How can one small binder satisfy a surface where charged groups, aromatic rings and aliphatic side chains lie close together? Covering a nonpolar group is generally favorable, but a polar group stripped of water needs a well-placed partner in return. This site on an Hcp family type VI secretion system effector, built from both strands and loops, posed that problem for a nanobody.

Target sequence: MSMPTYLTIIGEKQKLITGGCSSLESIGNNYQLGREDQILVESFDQHFGRPQGAQSGHRIHGPFTITKMLDKSTPLLFEAWRTGETLSLCTLDWYRVSPGGFQEHYFTMVYKDALITDIHISMPRWRDPAVAHITPLETVTFTYRTIASTHETCGTMGSDYWDEGTSA

Starting nanobody: EVQLVESGGGLVQPGGSLRLSCAASGRTFEILHFGWFRQAPGQEREFVALISLSGLRTDYSDSAKGRFTISRDNAKNTVYLQMNSLKPEDTGVYFCAAARHLDRGFEYWGQGTQVTVSS

Folding the sequences together gives this model.
């Protein structure tokens, strides 16, 4: 069973962009006590690759994309996109059910010097019974210069630095 | 690694006030939850106060509510505990603690600062 993932964003200008974004005031009945300063992530997608057929092909870092509810961070993310604000730190925290039955933070993805490249906001037809239960969604796509991952329970780590000169 | 250094403890009369400070260094201060704990001689360490990343959420023990205020200054990498209307039962060593996530409890601890409330 998948547990939610939480995203914290620090911008160079706006600082803690995700501050209060998952408070009761911001997302209503969906808030979780203790996670008020992190975006509740509905989905996450990213992949890495090398060009097929190239024996020495350069690493290609795809952007990462999240889907979230509209919340207090939504206008601030728009401002970050509009101004090209560097996001000095983006931290994603993954949770699972531990052997003891509690939620445990087991995996972390850290991105440094990120930029928002795309924001897509959509609301399904609320009077369509097939999708009436789906809240409006915001999909945000980020690029970054540095990525690091950590399996918190096992203590394993991986990292990379990416820019156009390195990847191209 | 996070290093925490408390200061501001001392001797104060009942009804008095103290402001404790916790200077943090190491990992990015902005992604840490902070708390204050205290320990009286012969007793277990007990929770006093907690503050979230933004400062939006604060939690207090029953004994601290209405008298103590936790705050944070992200520009100075410092957490504060303003203690008012102090009572002799508030005497103890006060510890600053930090964690990235509260599900595993607090990961980093300071050395503590002594607070003594007596007439």

All structures and binding effects described here were computed rather than measured. Numbering runs sequentially along each chain, not by an antibody scheme. Each variant was made from, and compared with, the best design so far, called the reference.

The first variant, L53P+S54K, altered the binder's CDR2 loop. Both original residues made backbone hydrogen bonds to target D37. L53 also rested against that aspartate, while S54 bonded to it through its hydroxyl and lay against target G19. This form was predicted to perform worse than the starting reference. No reliable binding pose emerged, so new contacts could not be assigned. Proline lacks a backbone NH and lysine lacks serine's hydroxyl, so either could have disturbed the bonding.

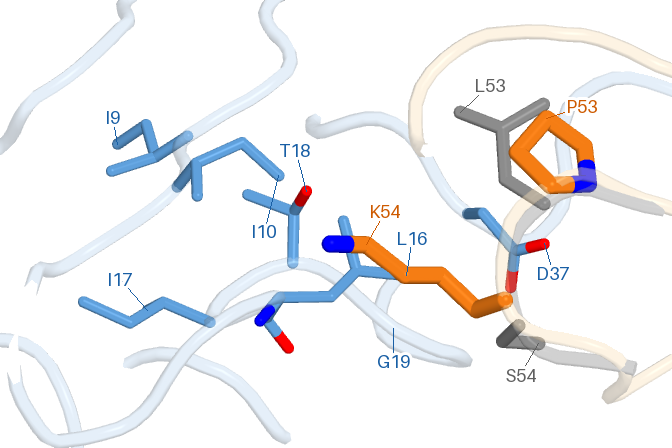
L53P+S54K is overlaid on the earlier pose near target L16, G19 and D37, with old side chains gray, new ones orange and target residues blue. The close-ups each come from a single predicted structure, whose polar contacts are dashed; the text follows the consensus of the predictions, so the two can differ.

L53H changed only the leucine that lay against target D37. With L53H, the binder appeared in the model to bind less tightly, and it could not be placed with confidence. Histidine keeps the backbone NH, so the result suggested that leucine's shape or nonpolar character also mattered.

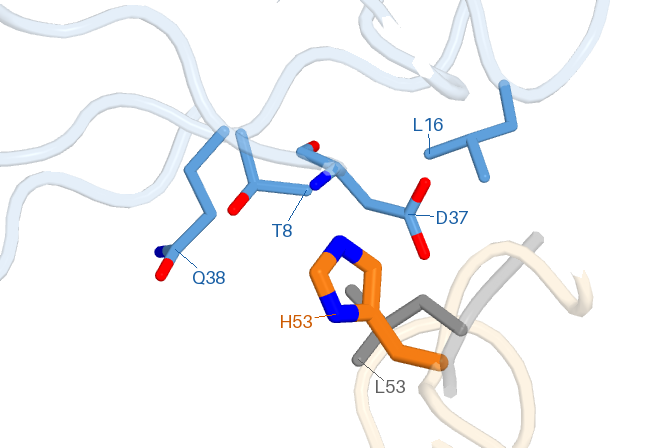
L53H is overlaid on the earlier pose beside target T8, L16, D37 and Q38.

In CDR1, I31A shortened an isoleucine that only grazed target L89. Introducing it increased the predicted affinity, and this variant became the reference. A31 settled against target I10, as did binder T28, while binder D103 in CDR3 gained a hydrogen bond to target Y95. The smaller side chain probably let the binder sit closer to the target's strands.

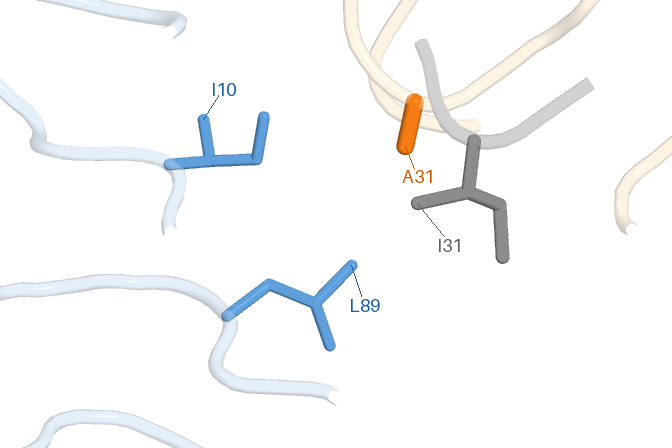
I31A is shown with target I10 and L89.

H101N replaced a CDR3 histidine that, in the new reference, hydrogen-bonded to target D93 and leaned on target H105. The substitution boosted the computed affinity and joined I31A in the reference. N101 kept those contacts and also hydrogen-bonded to target Y95 and H105. Its compact amide, both a donor and an acceptor, seemed to fit this polar cluster better than a ring did.

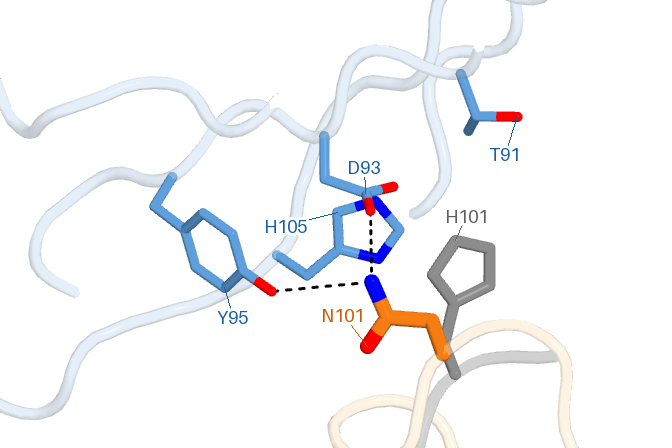
H101N is shown with target T91, D93, Y95 and H105.

S52R+D103P altered two loops. S52 had hydrogen-bonded to target D37, while D103 had formed a salt bridge with target R35 and both touched and hydrogen-bonded to target Y95. In brief, the prediction was far worse. The model gave no dependable pose. Arginine might have crowded the serine's space, and proline removed a charge while constraining the backbone, but their effects could not be separated.

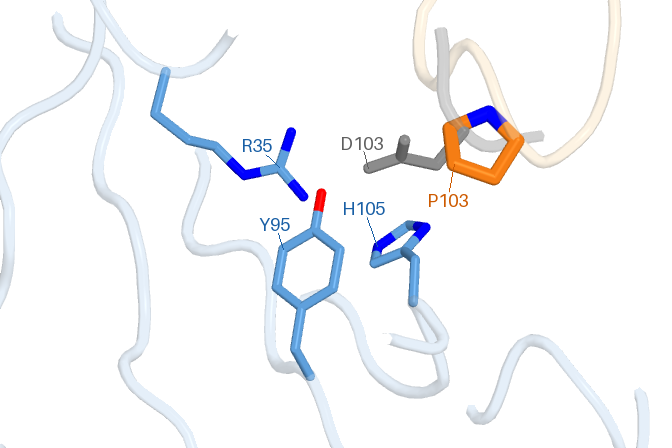
D103P is overlaid on the earlier pose near target R35, Y95 and H105.

L53I+L56T exchanged two CDR2 leucines. L53 now lay against target L16 and D37, keeping its backbone bond to the latter, whereas L56 only brushed target G20, S23 and D37. Against the target, this form was predicted to perform far worse than the reference. I53 retained only target L16, and T56 had no lasting partner. Binder R100 gained a salt bridge to target E152, but binder A31, S54 and N101 lost contacts with target I10, G19 and D93, respectively. Such scattered losses suggested that the whole binder had shifted, although neither substitution could be blamed alone.

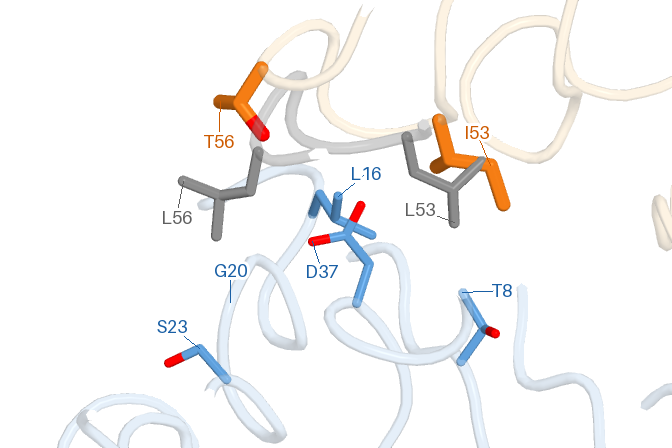
L53I+L56T is shown with target L16, G20, S23 and D37.

D103N neutralized the aspartate that paired with target R35 and hydrogen-bonded to target Y95. With this substitution, the binder was expected to bind less tightly. N103 still touched target Y95 and bonded to the backbone of target Q103, but the original polar links disappeared, as did the bond from binder N101 to target D93. Because the two side chains are so similar in size, the negative charge was probably what mattered.

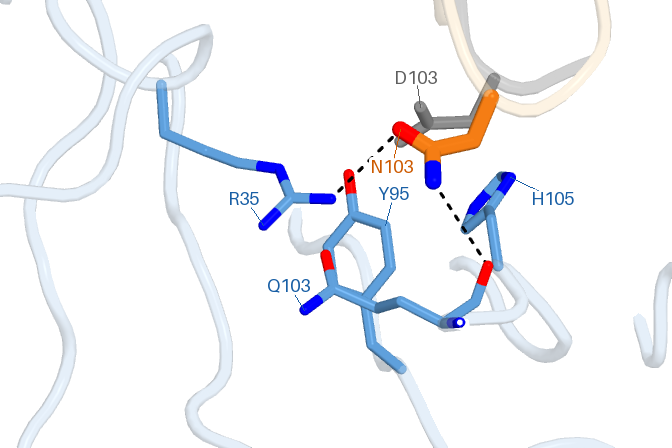
D103N is shown with target R35, Y95, Q103 and H105.

E107R reversed the charge of a CDR3 residue with no stable target contact. Introducing it left the predicted affinity essentially unchanged, and the reference was kept. R107 found no partner either. Binder R104 lost its salt bridge to target E152, and the contacts did not explain why this carried no evident cost.

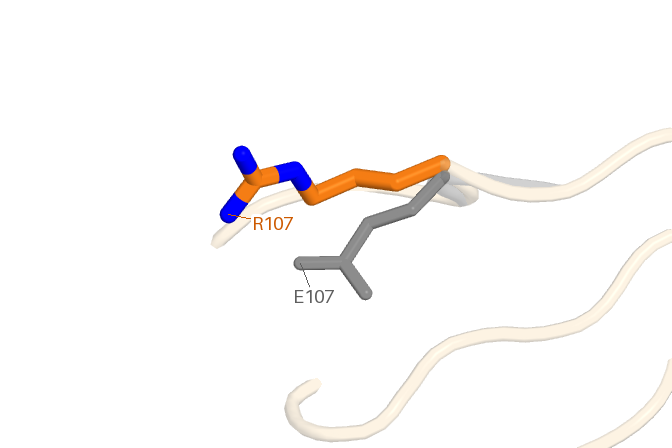
E107R is shown with no target residue near enough to draw.

L53Y+S54R enlarged the CDR2 pair that bonded to target D37 and rested against target L16 and G19. These substitutions severely compromised the modelled affinity, and no trustworthy pose was found. A loop that approaches closely enough to use its backbone may have little room for such bulky groups.

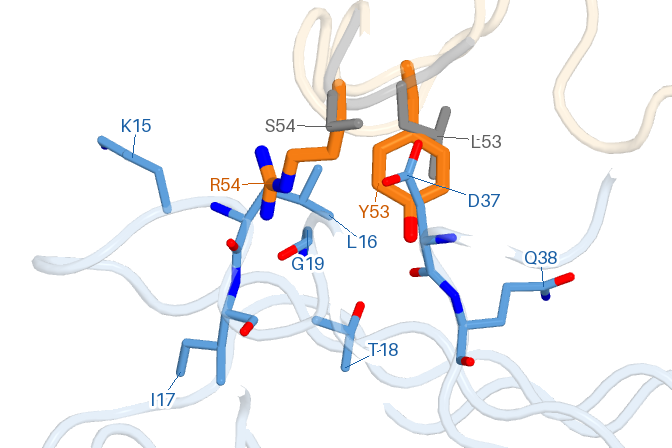
L53Y+S54R is overlaid on the earlier pose near target L16, G19 and D37.

A31L lengthened the alanine that sat against target I10. The computed verdict was much worse, with no convincing placement of the binder. Alanine had now outperformed both isoleucine and leucine, which suggested that small size mattered more here than added hydrophobic surface.

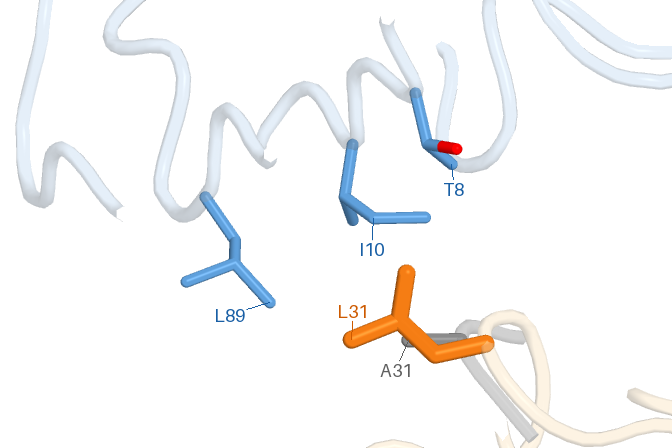
A31L is shown with target T8, I10 and L89.

R27W+T28Y put two aromatic residues into CDR1. R27 had no consistent partner, and T28 by now only skimmed target I10. This form was predicted to perform better than the reference and replaced it. W27 lay against target L89 and K112, and Y28 against target S88 and L89. The broad rings probably buried exposed strand surface, perhaps including the lysine's hydrocarbon stem, but their individual contributions remained unknown.

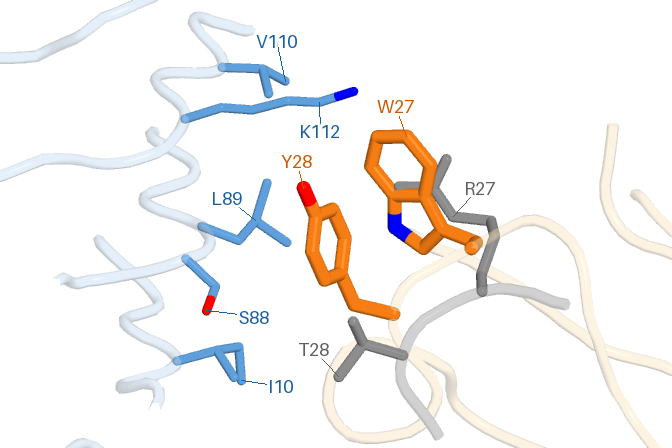
R27W+T28Y is shown with target I10, S88, L89 and K112.

L53P+N101H changed the leucine beside target L16 and D37, along with the asparagine bonded to target D93, Y95 and H105. With this pair, the modelled binder appeared to hold the target less tightly. P53 touched target D37 without the backbone bond, and H101 contacted target D93 and H105 but hydrogen-bonded only to the aspartate. Binder W27 also lost target K112, and binder R104 lost target E152. Both substitutions plausibly weakened hydrogen bonding, consistent with asparagine's earlier advantage over histidine.

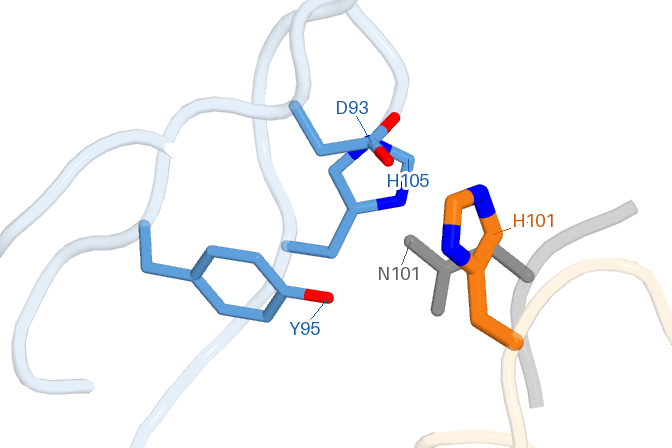
N101H is shown with target D93, Y95 and H105.

R57Y+D103G replaced a CDR2 arginine that scarcely reached target G34 and the aspartate that engaged target R35 and Y95. Introducing the pair decreased the predicted affinity. Y57 spread over target G20, E36 and D37, but G103 merely grazed target H105. Binder E30 lost its contact with target K15, and binder R104 its salt bridge to target E152. Given the D103N result, losing the aspartate was a likely cause, although the tyrosine's own effect was unresolved.

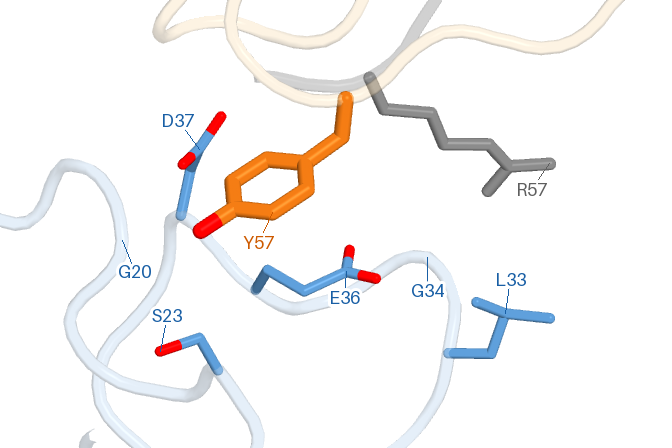
R57Y is shown with target G20, G34, E36 and D37.

N101K placed a positive charge where asparagine had bonded to target D93, Y95 and H105. The substitution compromised the computed affinity. K101 formed a salt bridge with target D93 and still touched target H105, but asparagine's hydrogen bonds were gone, and binder D103 and R104 rearranged their contacts around that histidine. The new ion pair apparently could not repay the loss of a well-fitted network.

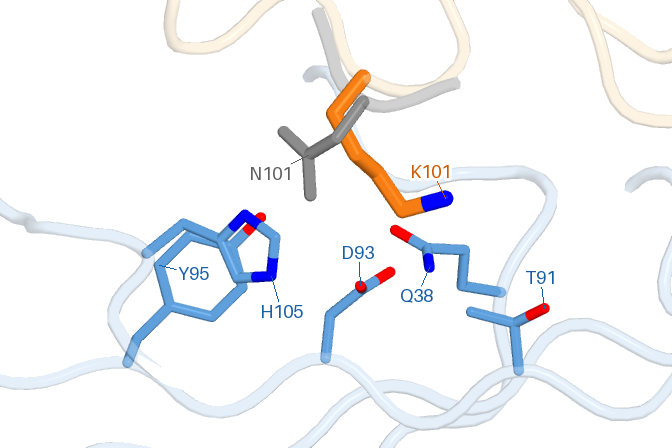
N101K is shown with target D93, Y95 and H105.

H33Y changed a CDR1 histidine that made no persistent contact with the target. In a word, the prediction was neutral, so the reference stayed. Y33 only brushed target G34 and Q38, probably too lightly to matter.

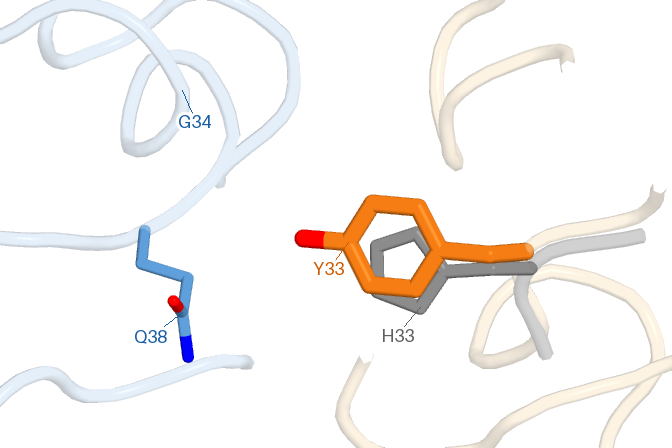
H33Y is shown with target G34 and Q38.

The best design overall therefore carried R27W+T28Y+I31A+H101N. It was predicted to bind far better than the starting nanobody, with moderate confidence in the modelled interface.

Final sequence: EVQLVESGGGLVQPGGSLRLSCAASGWYFEALHFGWFRQAPGQEREFVALISLSGLRTDYSDSAKGRFTISRDNAKNTVYLQMNSLKPEDTGVYFCAAARNLDRGFEYWGQGTQVTVSS

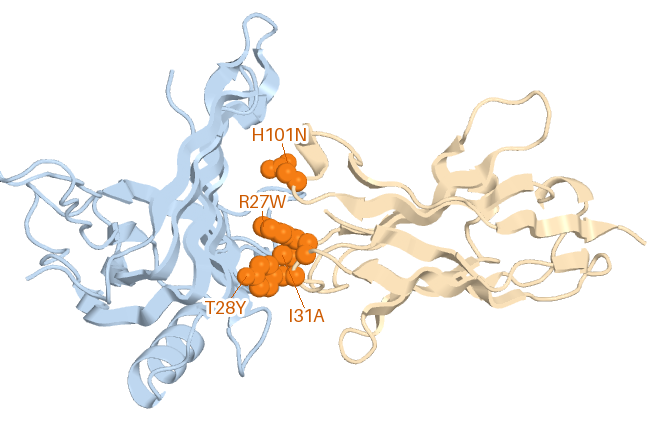
The final complex is shown with the target pale blue, the binder pale orange and the side chains of R27W+T28Y+I31A+H101N as orange spheres.

For this target, the predictions favored a distinct chemistry in each binder loop. In CDR1, aromatic W27 and Y28 together covered the surface around target L89, while a small A31 sat against target I10 and binder E30 touched target I10 and K15. In CDR2, the favored arrangement remained S52, L53 and S54, with small hydroxyl groups and backbone bonds gathered around target D37 and the leucine against target L16. In CDR3, it was a neutral amide at 101 for target D93, Y95 and H105, and a carboxylate at 103 for target R35 and Y95. Binder R104 engaged target H105 and E152, although it was never varied.

The predictions argued against larger aliphatic residues at binder position 31, histidine or lysine at 101, and removing the charge at 103. They also disfavored every variant that altered positions 52 to 54, including those with proline or bulkier side chains, although most of these carried two substitutions. Overall, they favored keeping the polar contacts compact and closely matched, and adding aromatic bulk where CDR1 could lay it across the target's strands.